The binder covered a mixed surface on a nitroreductase from the Terrabacteria group: a hydrophobic helix near the N-terminus, a loop bearing an arginine, a serine- and glycine-rich loop, and a later helix with aromatic and basic side chains. The binder was an antibody Fv. All structures and binding outcomes here were predictions from modeled interfaces, and none was measured.

Target sequence: MVFDALFRVFVRLQVAIFRATNGRALSSIRGMPILLLTTVGRKTGQRRTTALMYMRDGDDYVITASNSGGDRHPAWFHNLQASPLVEIEVPGKRLQASASVATPAERERLWPELVRQAPFFDGYRRSTSRSIPMVLLRPR

Starting design: VH: QVQLKESGPDLVQPSQTLSLTCTVSGFSITDYFFHWVRQPPGKGLEWVGTLRYRGATDYNSALKSRLSISRDTSKNQVFLKLSSLETEDTAMYYCTRVFHFGDILLIIDYWGQGTSVTVSS VL: DIQMTQTTSSLSASLGDRVTFSCRASQDIQFGVNWYQQKPDGTVKLLIFYASIRHSGVPSRFSGSGSGTDYSLTIANLEQEDFATYFCQQDYSDPPTFGSGTKLEIK

Backbone model:
């Protein structure tokens, strides 16, 4: 009960702090830069915002549906599959982007680079039988 | 109400195997990661190992050859087994719950009461 | 592994005092530090996470600060219940590592 209330408050504060500081606070965590992803809720139709680690691949922002190694895809992954036009926020800018799930060839190229930057993602891979998707966010 | 309670023997002999149980109430052990953390007398806290989803584990490299962490989801229990005990394994042992928000934050938000283990001949 | 150093092993203070605990990481941990209180009976609770955010139910007299490699926990207006041992812990990279702790004793 107390944890659930804290969790909801923390999520609201995280989003608010990121926005109020133009991404200076919480712009990088565990050695990875952070973006805010806004998707349209698959079930509710309402906008949902979450903070995610990302890396760059040319013009694309690459995010990973690791869910800390859980066996379920995170809600935002299902949301962007249903509605691929999403909004991202990074320090100093807010962008519209088209989401696409990385192909096997793209994932084979991108996953080693992710692990090089953030070795703990390999631990998430070992925690699940799920093939962890990577998503490319192409700015408009 | 969230509770974690460690149980097991308080005195064991060298070369034996320590078996500790963390009994969890107020939430399902399948929804969180867990750390086992120990504190030798008069010393700081040391990470022993982690139980992740599906029973996946990470172990402290110094203990890995003697260490097993597992769970029983039907009893909502997490286990620690440490074989070939040495007197240096004397410590207070804690079961801890790890809250995570995506890949962003990993917070030990609840600690068990701790159980004292003495390894002595 | 990232080492967390608390050079002061004990502090003495009186009720009503302000005290500050220091913690140094062996590398930049980008606010990835948590603070815990360990009571004499061995019970441990989370006080501060992400360097400065108070956990639910933690009194406002507790505050955290710092950046880079240097972090601090401050208790203003010490109360009797505050006499305990305080640990920092990094969650920047695996494995989690802890400082050796600073014991706060009543004068």
């Amino acid at each position: 009960m107390v944890f659930d209330a804290l969790f909801r408050v923390f999520v609201r504060l995280q989003v608010a702090i990121f926005r109020a500081t133009n991404g200076r606070a919480l712009s990088s965590i565990r050695g990875m830069p952070i973006l805010l992803l806004t998707t349209v809720g698959r079930k509710t139709g309402q906008r949902r915002t979450t903070a995610l680690m990302y890396m760059r691949d040319g013009d694309d922002y690459v995010i990973t549906a690791s869910n800390s190694g859980g066996d379920r895809h995170p809600a935002w992954f299902h949301n962007l599959q249903a509605s691929p036009l999403v909004e991202i926020e990074v320090p100093g800018k807010r962008l519209q982007a088209s989401a696409s799930v990385a192909t096997p060839a793209e994932r084979e190229r991108l996953w080693p680079e992710l692990v090089r930057q953030a070795p703990f993602f390999d631990g998430y891979r070992r925690s699940t039988s799920r093939s962890i998707p990577m998503v490319l966010l192409r700015p408009r | 109400q969230v509770q974690l309670k460690e149980s097991g023997p308080d005195l064991v002999q060298p070369s034996q195997t320590l078996s500790l149980t963390c009994t969890v109430s107020g939430f399902s052990i399948t929804d969180y990661f867990f750390h086992w953390v120990r504190q030798p007398p008069g010393k700081g806290l040391e990470w022993v190992g982690t139980l992740r989803y599906r029973g996946a584990t990470d172990y402290n490299s110094a203990l890995k050859s003697r260490l097993s962490i597992s769970r029983d989801t039907s009893k909502n229990q997490v286990f620690l087994k440490l074989s070939s005990l040495e007197t240096e394994d004397t410590a207070m042992y804690y079961c801890t719950r790890v809250f995570h928000f995506g890949d962003i934050l990993l917070i030990i938000d609840y600690w068990g009461q701790g159980t004292s283990v003495t390894v002595s001949s | 592994d990232i080492q967390m150093t608390q050079t002061t092993s004990s502090l003495s203070a009186s009720l009503g005092d302000r005290v500050t605990f220091s913690c140094r990481a062996s590398q930049d941990i980008q606010f990835g530090v948590n603070w815990y209180q360990q009571k004499p009976d061995g019970t441990v609770k989370l006080l501060i996470f992400y360097a400065s955010i108070r956990h639910s139910g933690v009194p406002s007299r507790f505050s955290g600060s710092g950046s880079g490699t240097d972090y601090s926990l401050t208790i203003a207006n010490l109360e009797q219940e505050d006499f305990a041992t305080y640990f920092c812990q990094q969650d920047y990279s695996d494995p989690p590592t802890f400082g050796s702790g600073t014991k706060l004793e009543i004068k």

Numbering is sequential along each chain, not by an antibody scheme. H: and L: mark the binder's heavy and light chains, and unprefixed residues belong to the target.

Step 1 combined H: Y to F at position 32, G to K at position 102 and D to E at position 109. H:Y32 lay against F3, the H:G102 backbone hydrogen-bonded to S68, and H:D109 had no stable contact. The edits were predicted to reduce binding. H:K102 kept the backbone bond and H:E109 added nothing, while H:F32 left F3, a possible cause of the decline.

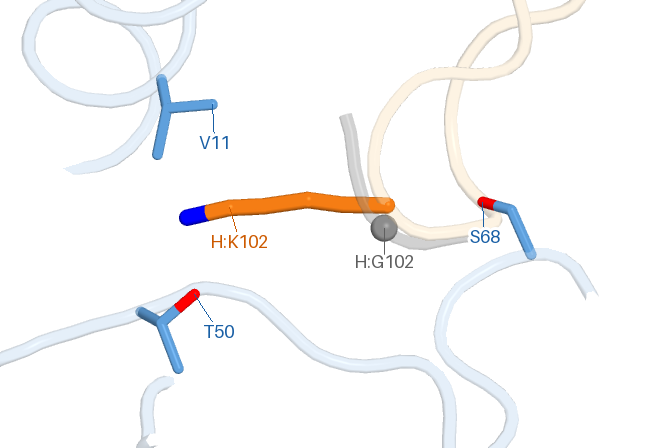
H: G to K at position 102 is shown near V11, T50 and S68, with the old residue gray, the new orange and the target blue. In every panel, a dashed line is a polar contact in that particular model; the discussion ignores those that don't recur across predictions.

Step 2 made H: I to L at position 104, in CDR-H3, where isoleucine touched I29 and A51. In a word, the prediction was better, and this became the best design so far. Leucine kept those partners and reached M53, suggesting that branching farther from the backbone suited this hydrophobic patch.

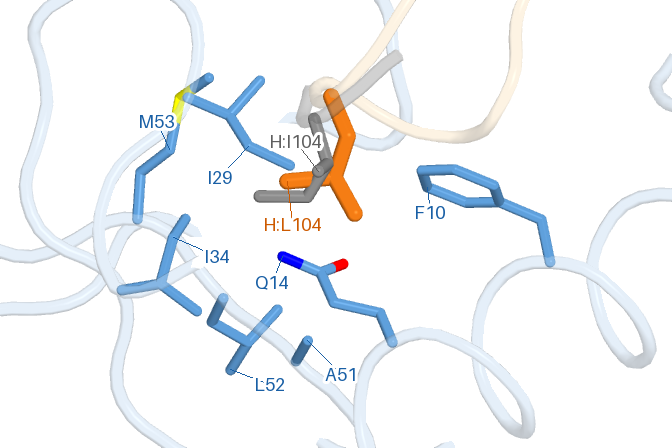
H: I to L at position 104 is shown with I29, A51 and M53.

Step 3 made H: L to E at position 106, where leucine rested against R30. In silico it looked like an upgrade, and it was kept. Glutamate formed a salt bridge with R30 and a hydrogen bond to Y124, and the H:D103 backbone also bonded to R30. Although L:D94 lost its own bridge to R30, pairing the charge from CDR-H3 was apparently more useful.

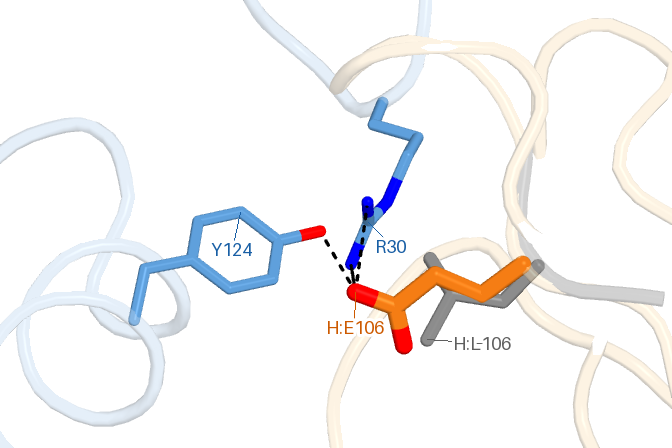
H: L to E at position 106 is shown with R30 and Y124.

Step 4 combined H: F to H at position 33, F to M at position 99 and E to P at position 106. The old residues contacted Y124, F3, and both R30 and Y124, respectively. Against the best design so far, the variant likely lost by a wide margin. It could not be placed reliably on the target. Proline removed the charge facing R30 and may have distorted the loop, but its share was not isolated.

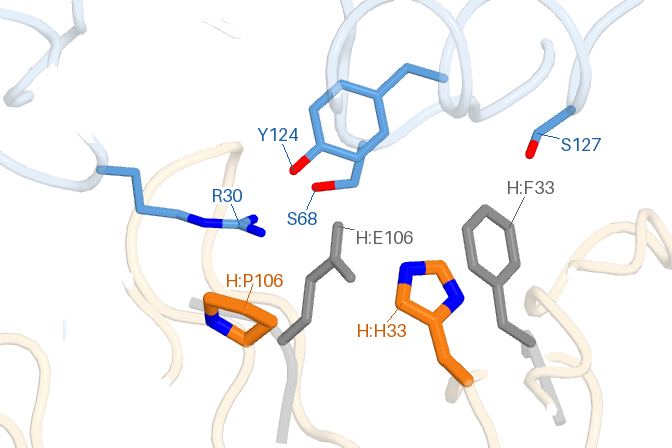
H: E to P at position 106 and F to H at position 33 are shown with R30 and Y124.

Step 5 combined H: G to F at position 102 with L: Y to F at position 50 and D to V at position 94. The glycine backbone bonded to S68, the tyrosine touched L26, and the aspartate grazed F120. In this model, the binder appeared much worse at binding. H:F102 kept its bond, L:F50 added F10, L:V94 made no lasting contact, and H:D103 lost its bond to R30. As in step 1, replacing glycine may have strained CDR-H3.

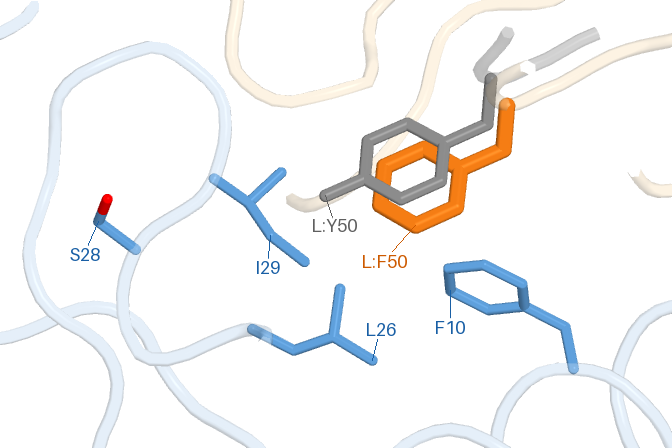
L: Y to F at position 50 is shown with F10 and L26.

Step 6 made L: H to Y at position 55, a CDR-L2 site without stable target contact. The predicted effect on binding was negligible, and the edit was not kept. Tyrosine likewise failed to engage the target.

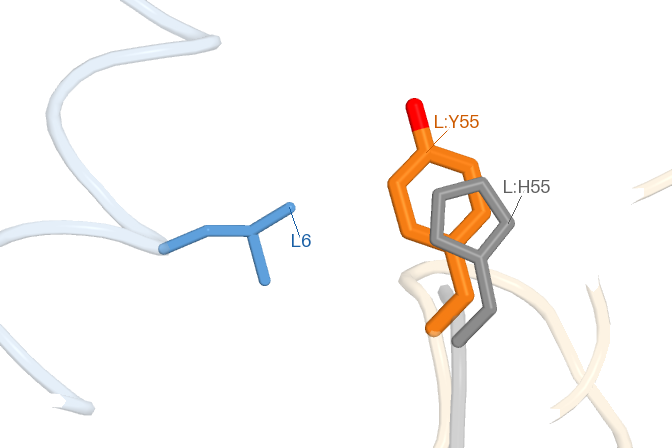
L: H to Y at position 55 is shown near L6.

Step 7 combined H: T to I at position 57 and L to F at position 104 with L: D to E at position 91. The threonine backbone bonded to R126, the leucine met I29 and M53, and the aspartate brushed R30. The computed verdict was worse. H:F104 additionally reached I34, A51 and L52, and the L:E91 backbone bonded to R30. However, H:I57 lost the R126 bond and H:D103 lost one to S68, so the larger ring may have displaced the loop.

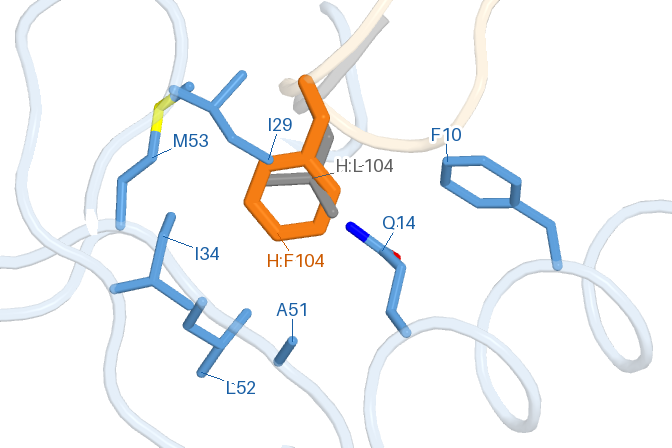
H: L to F at position 104 is shown with I29, I34, A51, L52 and M53.

Step 8 combined H: F to L at position 33, F to M at position 99 and F to W at position 101. These rings touched Y124, F3, and both F7 and F10, respectively. The modeled result was a downgrade. H:L33 lost contact, H:M99 moved to F10, and H:W101 traded F7 for Q14 while bonding to the F10 backbone. H:D103 lost R30 and F121, suggesting an unfavorable shift of CDR-H3.

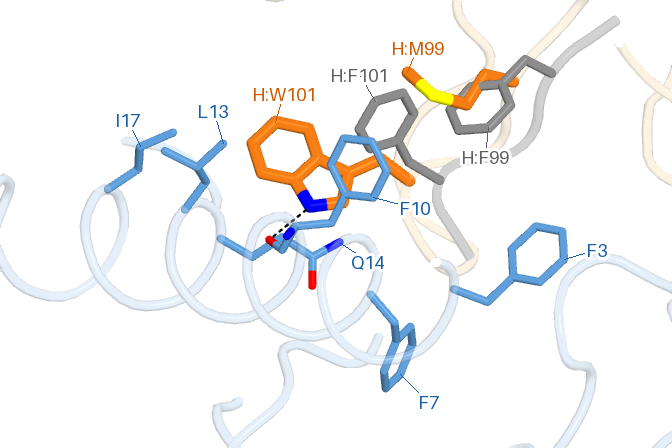
H: F to W at position 101 and F to M at position 99 are shown with F3, F7, F10 and Q14.

Step 9 combined H: Y to W at position 53 and F to N at position 101 with L: Y to L at position 50. The old residues covered G69, G70 and S127; F7 and F10; and L26, respectively. The variant likely fell far behind the best design so far. H:W53 bonded to the S68 backbone and L:L50 shifted to F10, but H:N101 held no contact. A small polar group was probably a poor match for the aromatic helix face.

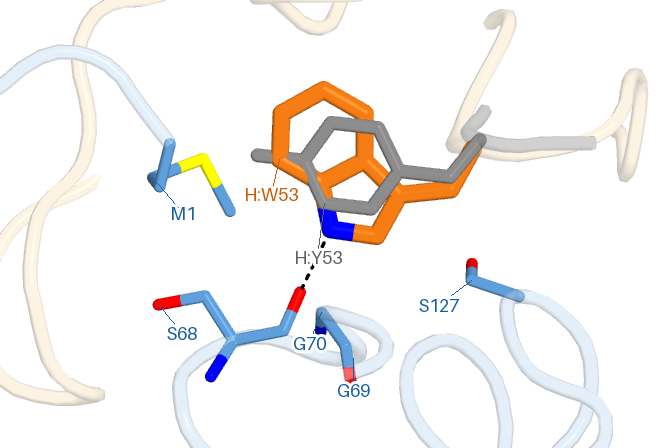
H: Y to W at position 53 is shown with S68, G69, G70 and S127.

Step 10 combined H: R to L at position 52, Y to R at position 53 and F to H at position 99. The arginine touched G123 close to the similarly charged R126, the tyrosine covered G69, G70 and S127, and the phenylalanine met F3. The model showed better binding, and all three edits were carried forward. H:L52 kept G123 without the charge, H:R53 bonded to the S68 backbone and to S127, and H:H99 had no stable partner. Reduced repulsion plausibly contributed, although no edit was tested alone.

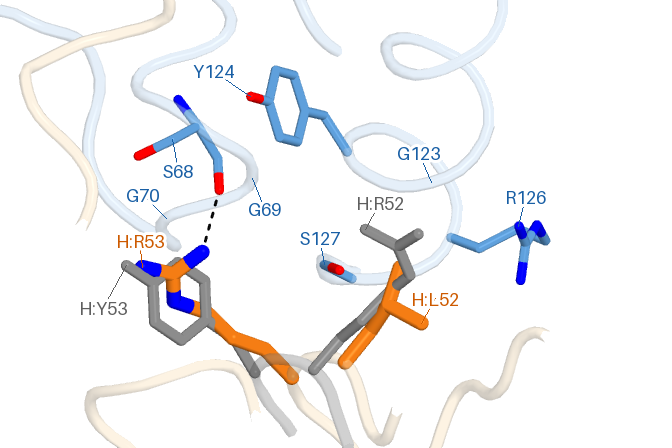
H: Y to R at position 53 and R to L at position 52 are shown with S68, G123, R126 and S127.

Step 11 combined H: R to G at position 54 with L: G to Y at position 32 and D to L at position 94. The arginine lay along S127 and T128, the glycine had no stable contact, and the aspartate grazed F120. Binding was predicted to weaken. H:G54 only skimmed the surface and L:L94 found no partner. L:Y32 took up I29 while H:L104 lost it, and contacts with R30 thinned, so tyrosine may have crowded CDR-H3.

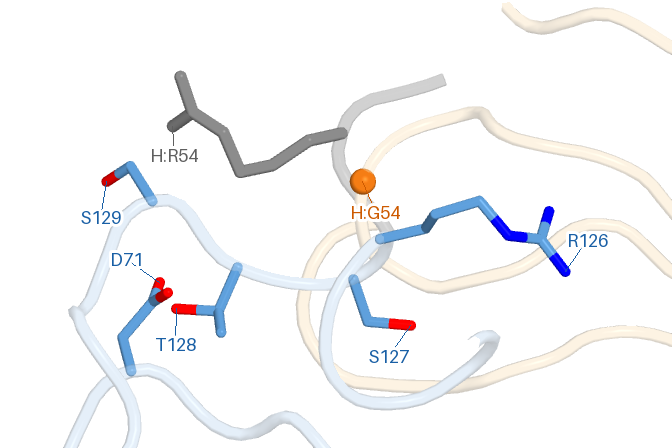
H: R to G at position 54 is shown with R126, S127 and T128.

Step 12 combined L: S to V at position 52, H to Y at position 55 and D to S at position 91. Only the aspartate had touched the target, lightly, at R30. The prediction was neutral, and the edits were dropped. L:V52 grazed L13, L:S91 grazed R30, and L:Y55 now reached F3 and L6. These peripheral contacts apparently added little.

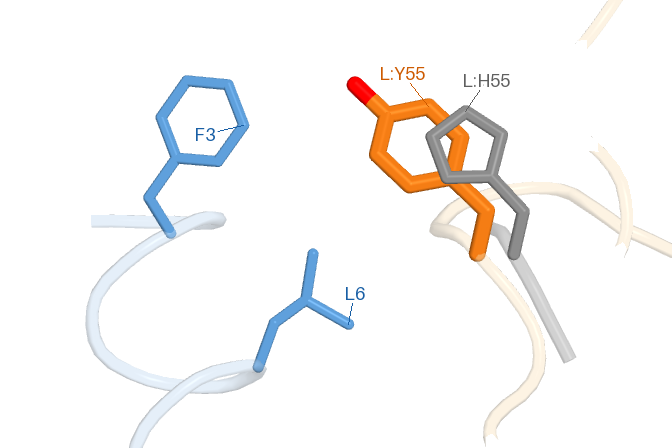
L: H to Y at position 55 is shown with F3 and L6.

Step 13 combined H: F to P at position 101, D to N at position 103 and L to W at position 104. The phenylalanine touched F7, and the leucine F10, I29 and M53. The aspartate bonded to R30, S66 and S68 and lay against F121 and Y124. In silico this was a large downgrade. H:P101 kept F7 and H:W104 spread farther, but H:N103 contacted only N67 and S68. Disruption of the aspartate's network, perhaps worsened by the bulky neighbor, was a likely cause.

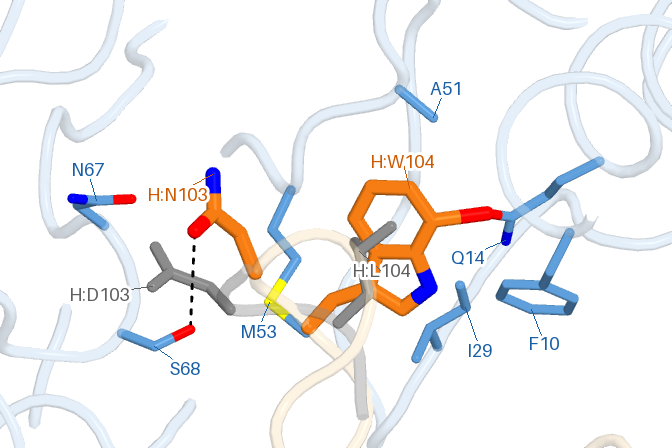
H: L to W at position 104 and D to N at position 103 are shown with F10, I29, M53, N67 and S68.

Step 14 combined H: A to Y at position 56, H to V at position 100 and E to V at position 106. The alanine touched R126, the histidine S68 and Y124, and the glutamate bonded to R30 and Y124. Against the best design so far, a heavy loss was predicted. H:Y56 added S127, but both valines lost Y124. The salt bridges from position 106 to R30 and from H:D58 to R126 disappeared, probably leaving both arginines poorly compensated.

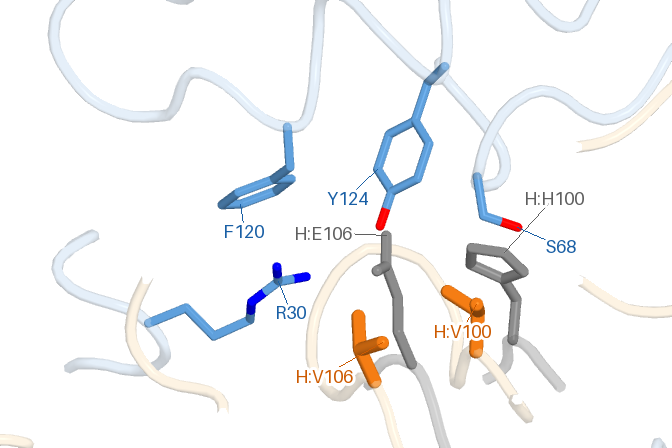
H: E to V at position 106 and H to V at position 100 are shown with R30, S68 and Y124.

Step 15 combined H: F to Y at position 33 with L: I to R at position 53 and D to S at position 91. The phenylalanine touched Y124 and S127, the isoleucine F10, and the aspartate brushed R30. The binder appeared better in this model, and the edits were kept. H:Y33 hydrogen-bonded to S127 and the G123 backbone, while L:R53 lay along L13 and bonded to Q14. These bonds may explain the gain, since L:S91 still only brushed R30.

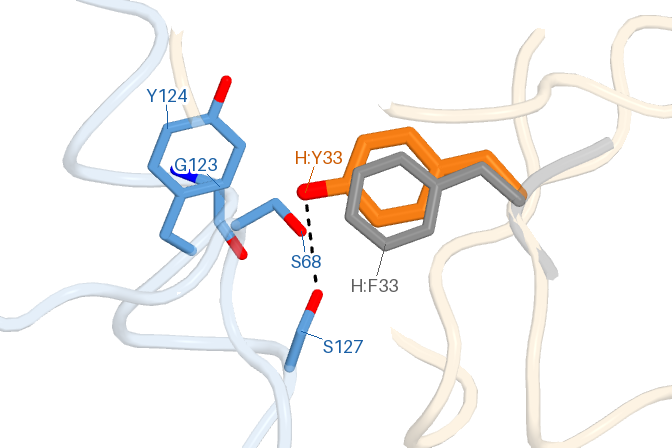
H: F to Y at position 33 is shown with G123, Y124 and S127.

The best design overall carried the edits of steps 2, 3, 10 and 15. It had a confidently modeled interface and was predicted to bind far better than the start.

Final design: VH: QVQLKESGPDLVQPSQTLSLTCTVSGFSITDYYFHWVRQPPGKGLEWVGTLLRRGATDYNSALKSRLSISRDTSKNQVFLKLSSLETEDTAMYYCTRVHHFGDLLEIIDYWGQGTSVTVSS VL: DIQMTQTTSSLSASLGDRVTFSCRASQDIQFGVNWYQQKPDGTVKLLIFYASRRHSGVPSRFSGSGSGTDYSLTIANLEQEDFATYFCQQSYSDPPTFGSGTKLEIK

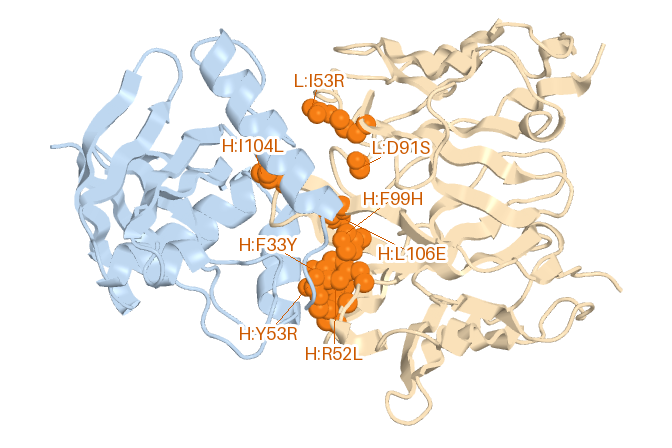
The final complex is shown with the target pale blue, the binder pale orange and the changed side chains as orange spheres.

The predictions favored a CDR-H3 that matched both the hydrophobic and polar parts of this surface. The clearest evidence, from single edits, supported H:L104 against I29 and M53 and an acidic H:E106 opposite R30. The best design also retained an aromatic H:F101 on L6, F7 and F10, a flexible H:G102, and H:D103 bonded to S66 and S68. Around G123 to S127, combined edits favored an uncharged H:L52 and a hydroxyl-bearing H:Y33, with H:D58 still pairing with R126. Long hydrogen-bond donors were favored at H:R53, facing S68, and L:R53, facing Q14.

The changes to avoid, all inferred from combined edits, were aromatic bulk at H:104, loss of the acids at H:103 and H:106, and replacement of H:F101 or H:G102. Extra contacts did not improve predicted binding when they came at the expense of this central network.